Study Guide: Reading a Minibinder Interface on an Escherichia Prophage Protein

The target is a prophage protein from Escherichia, that is, a protein encoded by viral DNA resident in a bacterial genome; the sequence used here may be only one domain of it. Its binding site is mostly helical, a leucine-rich surface edged with charged and polar residues. The binder is a 64-residue minibinder with three helices.

Target sequence: MTELTKEQLIEEAKLKIAIAKCHPNSEMARVEGELFKIALASLVAEPAGKLHEYKPVGYQRLVDELTMLVKQLAWQLRKAKPGCKLPDKAMDYLERNGLISVEDVLR
Starting binder sequence: MSESEKVLEEATELAVAAKNGNLDKKKAKKVAERAKVVFKPLIKSPKDLKEVIDMADRFINLIN

The predicted pose of the binder on its target:
């Protein structure tokens, strides 16, 4: 059994949608086309979690809570050790990876 | 490198890994527990200390 990649599934869905358009009088082709449109939308959804259906709402809360904890630890370390650059580097790393905004880094 | 600096660095790496879908829950729990111990003597404000402890505990409870 050959395992299909995400890219192969995307290309197959596009092909099936195109084939369905060639048979506008077939109700079965229309239904299949609509199903593949839904599948394609799911496959191309924003990567920030939609590609991985196993990320329930609770997982994003874990990410958010950990991010907030890191921000608080960085702020407290900066206060305790004003000359330490590690808090700034940590915040910059979070920003580059999309966990916080540029405004948060500049603080 | 001090323990507080190590904890911050590890927590930061865990957050980025979690964003990418790769959270090591055992390591994250250990880091959060250690953060409470390591940052306690660094934080002068009782309010700030409570906030750090509450944030860490909230996160740990989400893992369990």
């Amino acid at each position: 059994m050959t395992e299909l990649t995400k890219e192969q599934l995307i290309e197959e869905a596009k092909l099936k949608i195109a084939i369905a358009k060639c048979h506008p009088n077939s109700e079965m082709a229309r239904v299949e086309g609509e199903l593949f449109k839904i599948a394609l939308a799911s496959l191309v959804a924003e990567p920030a979690g939609k590609l991985h259906e196993y990320k329930p709402v609770g997982y994003q809360r874990l990410v958010d809570e950990l991010t907030m904890l890191v921000k608080q630890l960085a702020w407290q370390l900066r206060k305790a050790k004003p000359g330490c650059k590690l808090p700034d580097k940590a915040m910059d790393y979070l920003e580059r990876n999309g966990l916080i905004s540029v405004e948060d880094v500049l603080r | 490198m001090s323990e507080s600096e190590k904890v911050l660095e590890e927590a930061t790496e865990l957050a980025v890994a979690a964003k990418n879908g790769n959270l090591d829950k055992k390591k994250a729990k250990k880091v959060a527990e250690r953060a409470k111990v390591v940052f306690k003597p660094l934080i002068k404000s009782p309010k700030d200390l409570k906030e750090v402890i509450d944030m860490a505990d909230r996160f740990i409870n989400l893992i369990n």

On the target, the greasy part of the site includes Leu62, Leu66, Leu69, Leu73, Leu77, Leu86 and Leu94, with the aromatic Tyr59 and Tyr93 nearby. Around it lie Arg61, Glu65, Gln72, Gln76, Lys79 and Lys81. In the starting design, binder helix 1 lays Leu8, Thr12, Ala15 and Val16 against the greasy surface, while binder Glu5 pairs with target Lys81. Helix 2 contributes Phe39, and helix 3 contributes Phe59, Leu62 and two charged residues, Asp48 and Arg58.

Structures and binding changes alike are computed, and no measurement has confirmed them. Each trial mutates the template, meaning the best design so far.

Trial 1. Q: Could E51A + I63V cost the binder some of its grip on the target? Both positions are on helix 3, where binder Glu51 lightly touches target Gln72 and binder Ile63 lightly touches target Leu62.
A: No, the predicted grip stays about as before, and the template is unchanged. Ala51 and Val63 keep the same light contacts. Probably neither original side chain contributes much here, so trimming them matters little.

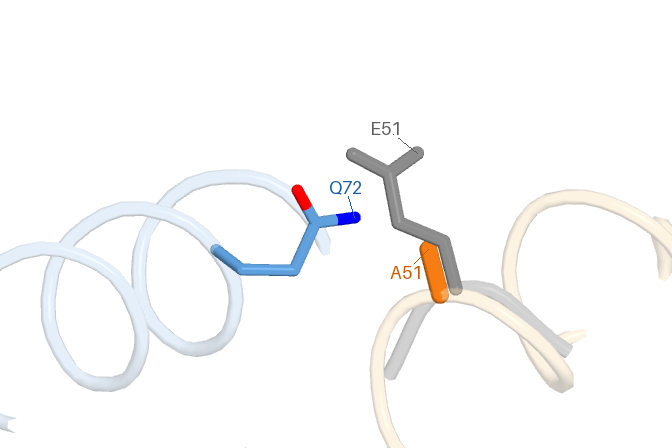
Close-up of E51A near target Gln72, with the old side chain in gray, the new one in orange and the target's residue in blue. Dashes in these pictures mark polar contacts in a single prediction; the text goes by what most predictions agree on, which may be fewer bonds.

Trial 2. Q: Would the A18P + F39R + E51D variant be preferred over the template for engaging the target? Binder Ala18, in helix 1, makes a backbone hydrogen bond to target Tyr59; Phe39, in helix 2, packs against target Leu73, Gln76 and Leu77; Glu51 grazes target Gln72.
A: No, the template is predicted to bind far better, and it stays. The model finds no trustworthy placement for the variant, so no new contacts can be read. A likely reason is that proline disturbs a helix while arginine brings charge to a greasy patch, but the trial cannot divide the blame.

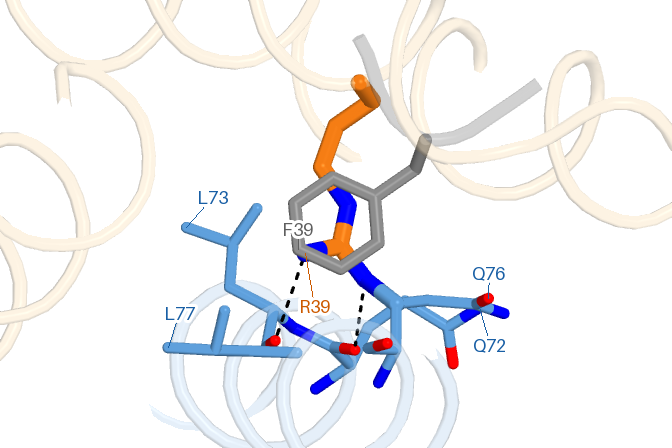
Close-up of F39R, with target Gln72, Leu73, Gln76 and Leu77 drawn.

Trial 3. Q: Would you keep the A18Y + A56F variant or drop it? Binder Ala18 offers its backbone hydrogen bond to target Tyr59, and binder Ala56, in helix 3, packs on target Leu69.
A: Drop it; predicted binding suffers, and the template stays. Tyr18 keeps the backbone bond and adds packing on target Leu62 and Leu66, while Phe56 reaches target Leu73 as well as Leu69. Yet binder Asp48 no longer packs on target Gln76, nor Arg58 on target Glu65. Perhaps the added bulk unsettles neighbouring contacts.

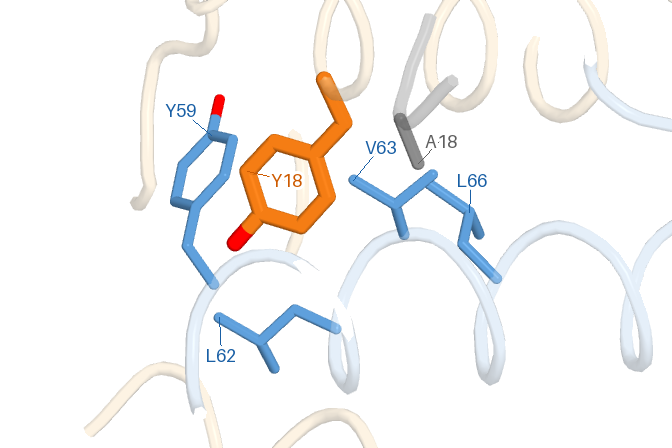
Close-up of A18Y, with target Tyr59, Leu62, Val63 and Leu66 drawn.

Trial 4. Q: Is this binder improved by A15R + V16T? Both sit on helix 1: binder Ala15 packs on target Leu66, and binder Val16 on target Tyr93 and Asn97.
A: It appears not; predicted binding worsens greatly, and the template stays. Arg15 touches target Leu66, Thr67 and Leu94 and gains a hydrogen bond to Thr67, but Thr16 keeps only Tyr93. The salt bridge from binder Glu5 to target Lys81 also disappears. Placing a charged and a more polar side chain on a greasy surface is the probable cost, though the two are not separated.

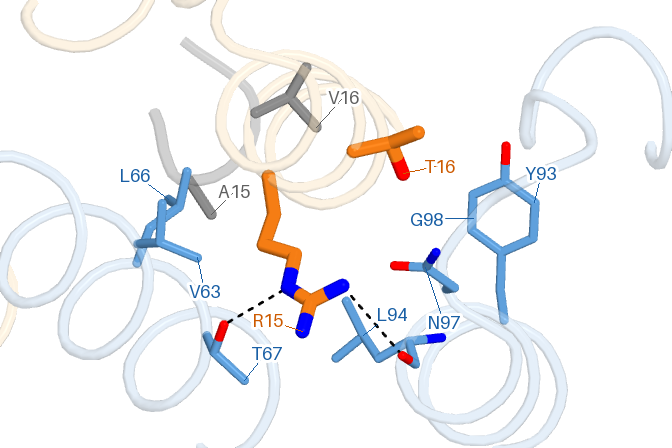
Close-up of A15R and V16T, with target Val63, Leu66, Thr67, Tyr93, Leu94, Asn97 and Gly98 drawn.

Trial 5. Q: Summarise the binding consequence of the L14P + D48S variant for the target. Binder Leu14, in helix 1, only brushes target Leu66; binder Asp48, in helix 3, hydrogen-bonds to and packs on target Gln76 and forms a salt bridge with target Lys79.
A: Reduced binding, by prediction, so the template stays. Pro14 still brushes Leu66, but Ser48 is left with a faint touch on Gln76. Serine has no charge to offer Lys79, which may explain part of the loss; proline within a helix may explain some too.

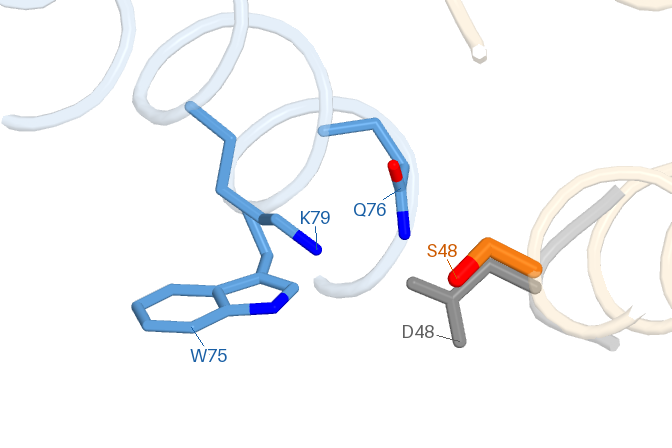
Close-up of D48S, with target Trp75, Gln76 and Lys79 drawn.

Trial 6. Q: Is L8W + D48T a neutral change as far as binding goes? Binder Leu8, in helix 1, packs against target Leu73, Ala74, Leu77, Leu86, Pro87 and Ala90; binder Asp48 holds target Gln76 and Lys79 as before.
A: No, it's predicted to be strongly detrimental, and the template stays. Trp8 gains a hydrogen bond to the backbone of target Val70 and touches Val70 and Leu94, but gives up Leu77 and Leu86. Thr48 loses the salt bridge and hydrogen bond. A larger side chain at 8 probably fits less well, and the uncharged threonine cannot pair with Lys79; their shares are unknown.

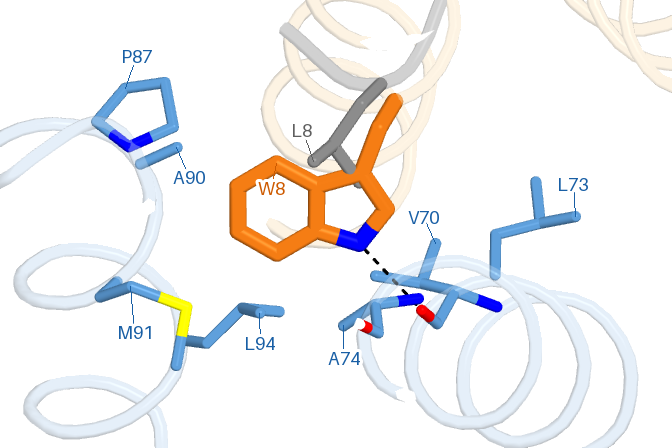
Close-up of L8W, with target Val70, Leu73, Ala74, Pro87, Ala90, Met91 and Leu94 drawn.

Trial 7. Q: Could E51L + R58K cost the binder some of its grip on the target? Binder Glu51 lightly touches target Gln72, and binder Arg58, also in helix 3, packs on and forms a salt bridge with target Glu65.
A: No, the grip is predicted to stay about as before, and the template is unchanged. Leu51 now packs on Gln72, while binder Val52 loses its contact there. Lys58 keeps the salt bridge but sits near the like charge of target Arg61. Lysine presumably suffices because it keeps the positive charge.

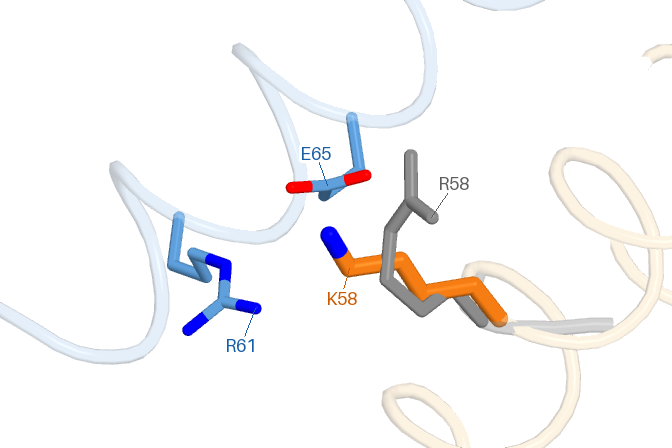
Close-up of R58K, with target Arg61 and Glu65 drawn.

Trial 8. Q: Would the E13I + I63L variant be preferred over the template for engaging the target? Binder Glu13, in helix 1, has no steady target contact, and binder Ile63, near the end of helix 3, lightly touches target Leu62.
A: Yes, it is predicted to bind better, and it becomes the new template. Ile13 still touches nothing on the target, whereas Leu63 packs on Leu62, as does binder Leu23. The extra greasy contact is a plausible reason, but the two mutations come together, so neither earns sole credit.

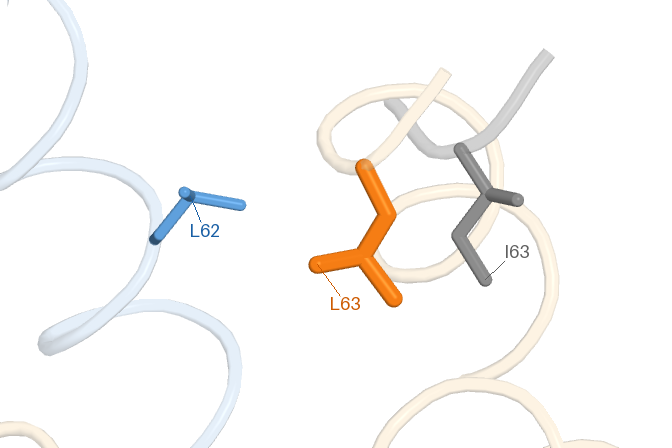
Close-up of I63L, with target Leu62 drawn.

Trial 9. Q: Would you keep the M1S + V31T + D57N variant or drop it? Binder Met1 is in the starting loop, Val31 in helix 2 and Asp57 in helix 3; none has a steady target contact.
A: Keep it; binding is predicted to improve, and this variant becomes the template. Ser1, Thr31 and Asn57 make no steady target contact either. The contacts therefore do not explain the gain, and nothing shows which mutation matters.

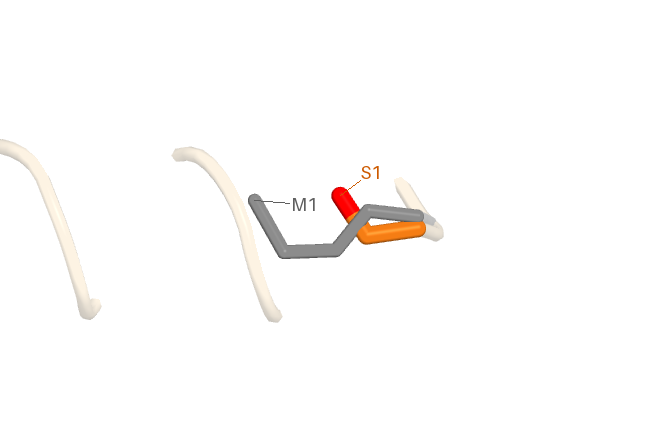
Close-up of M1S, where no target residue is close enough to be drawn.

Trial 10. Q: Is this binder improved by S4A + A17S? Both are on helix 1: binder Ser4 lightly touches target Leu77 and Lys81, and binder Ala17 lightly touches target Tyr59.
A: It appears not; predicted binding hardly changes, and the template stays. Ala4 keeps only the light touch on Leu77, and Ser17 loses Tyr59. Such small side chains at the margin probably have little to lose.

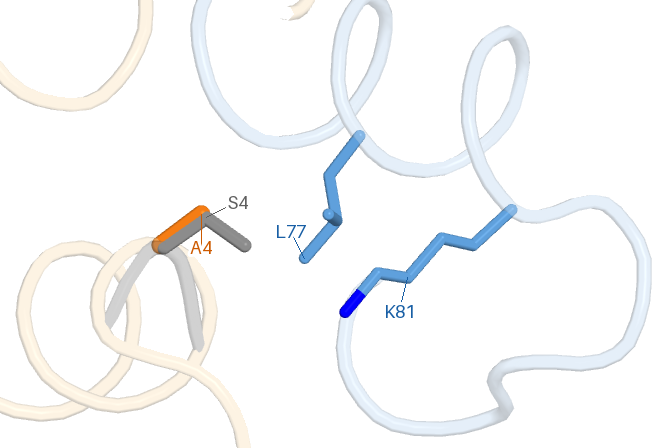
Close-up of S4A, with target Leu77 and Lys81 drawn.

Trial 11. Q: Summarise the binding consequence of the A11I + A32K + I43V variant for the target. Binder Ala11, in helix 1, lightly touches target Leu66 and Val70; Ala32, in helix 2, lightly touches target Leu69; Ile43, in a loop, packs on target Gln76.
A: Greatly reduced binding, by prediction, so the template stays. Ile11 packs on target Leu69 and Val70, and Val43 keeps Gln76, but Lys32 has no steady contact. Binder Ala35, Ala56 and Phe59 each lose a contact, with target Leu73, Leu69 and Glu65 respectively. A charged lysine beside a greasy surface is one suspect, not isolated here.

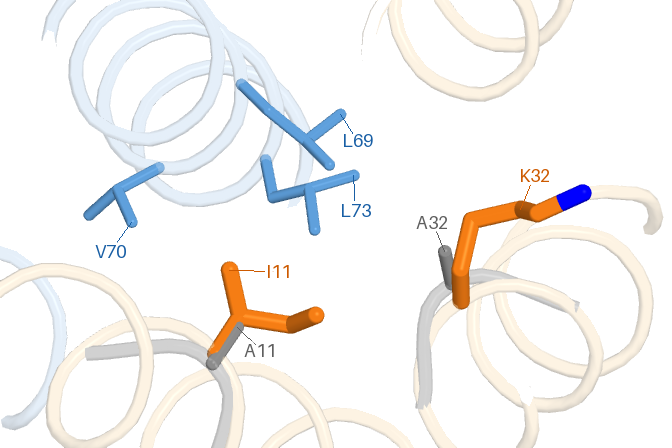
Close-up of A11I and A32K, with the old binder laid onto the new pose and target Leu69, Val70 and Leu73 drawn.

Trial 12. Q: Is E9A + A17D + M55S a neutral change as far as binding goes? In helix 1, binder Glu9 lightly touches target Leu86 and Ala17 lightly touches target Tyr59; in helix 3, binder Met55 packs on target Met68, Leu69 and Gln72.
A: Yes, about neutral by prediction, and the template stays. Ala9 and Asp17 keep their light touches. Ser55 swaps its packing for a hydrogen bond to Gln72, and binder Ser1 gains a backbone hydrogen bond to target Lys81. These polar gains may offset the lost greasy contact.

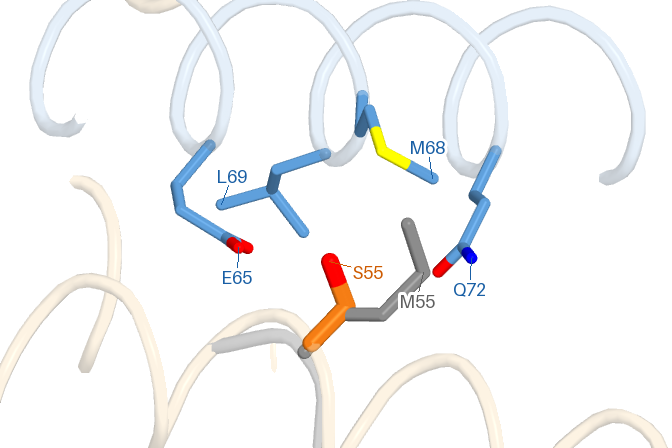
Close-up of M55S, with target Glu65, Met68, Leu69 and Gln72 drawn.

Trial 13. Q: Could A32K + F59M cost the binder some of its grip on the target? Binder Ala32 lightly touches target Leu69, and binder Phe59, in helix 3, packs on target Leu62, Glu65 and Leu66.
A: Yes, the grip is predicted to loosen greatly, and the template stays. Met59 keeps all three partners and Lys32 still grazes Leu69, though binder Ala56 loses Leu69. The contacts explain little of so large a drop; the added charge at 32 or the lost aromatic ring at 59 could be responsible.

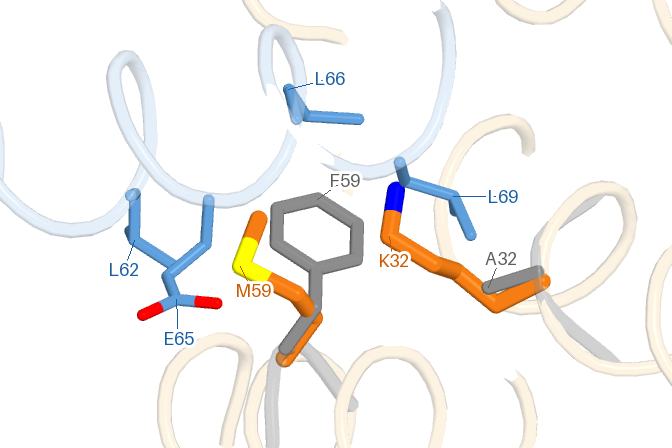
Close-up of F59M and A32K, with the old binder laid onto the new pose and target Leu62, Glu65, Leu66 and Leu69 drawn.

Trial 14. Q: Would the K27R + E51V variant be preferred over the template for engaging the target? Binder Lys27, in helix 2, has no steady target contact, and binder Glu51 lightly touches target Gln72.
A: No; neither is predicted to bind clearly better, and the template stays. Arg27 remains without a steady contact, while Val51 packs on Gln72. That small added contact seems to be worth little.

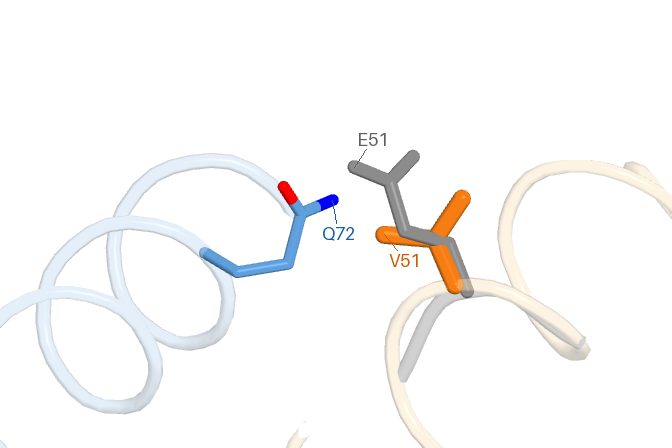
Close-up of E51V, with target Gln72 drawn.

Trial 15. Q: Would you keep the V52Y + R58W + L62I variant or drop it? All three are on helix 3: binder Val52 packs on target Gln72, Arg58 bridges to target Glu65, and Leu62 packs on target Arg61, Leu62 and Glu65.
A: Drop it; predicted binding suffers, and the template stays. Tyr52 adds target Leu69 and Leu73, and Ile62 keeps its partners, but Trp58 has no charge with which to pair with Glu65. Binder Asp48 also loses its contacts with target Gln76. The missing salt bridge is a likely contributor, not a proven one.

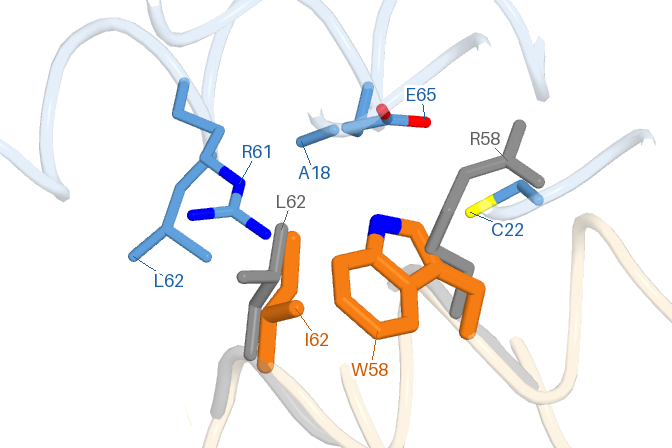
Close-up of L62I and R58W, with the old binder laid onto the new pose and target Ala18, Cys22, Arg61, Leu62 and Glu65 drawn.

Trial 16. Q: Is this binder improved by K6Q + E51V? Binder Lys6, in helix 1, has no steady target contact, and binder Glu51 lightly touches target Gln72.
A: It appears not; predicted binding is about the same, and the template stays. Gln6 also lacks a steady contact, and Val51 again packs on Gln72. Position 6 probably matters little because it does not engage the target.

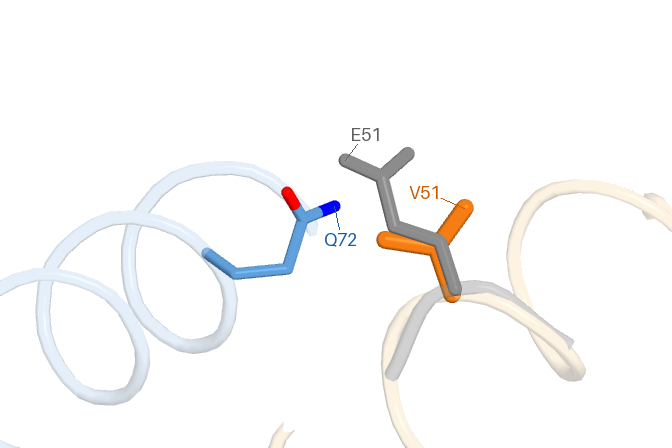
Close-up of E51V in the variant that also carries K6Q, with target Gln72 drawn.

The best design overall is the template set in Trial 9, carrying M1S, E13I, V31T, D57N and I63L. It is predicted to bind far better than the starting design, and its modelled interface is confident. It keeps the original contacts, and adds Leu63 packing on target Leu62 and a backbone hydrogen bond from binder Leu23 to target Tyr59.

Final binder sequence: SSESEKVLEEATILAVAAKNGNLDKKKAKKTAERAKVVFKPLIKSPKDLKEVIDMANRFINLLN

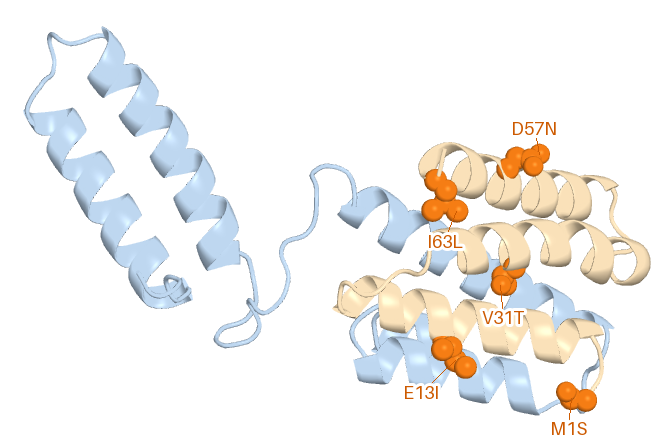
The whole final complex, with the target in pale blue, the binder in pale orange and the side chains that differ from the start as orange spheres.

What does this target want from a binder? The predictions favor greasy side chains facing its leucine-rich surface: leucine at binder position 8, small or greasy residues at 15 and 16, and phenylalanine at 39 and 59. Every variant that changes one of these is predicted to be far worse, though always with other mutations alongside. At the edges, charge should match charge. Asp48 faces target Lys79, and both uncharged replacements, serine and threonine, come with losses. Position 58 seems to want a positive charge for target Glu65: lysine is tolerated, while tryptophan appears in a weaker variant. Glu5, facing target Lys81, is never mutated, so its importance is only inferred.

Leucine at 63 is favored with some doubt, since it arrives with E13I. Position 51 accepts alanine, leucine or valine without clear gain, and serine at 55 is tolerated in company. The predictions advise against lysine at 32, present in two much weaker variants, and against proline within helix 1, though neither is tested alone. They also caution that extra contacts do not guarantee better binding, and that gains can come from positions that never touch the target.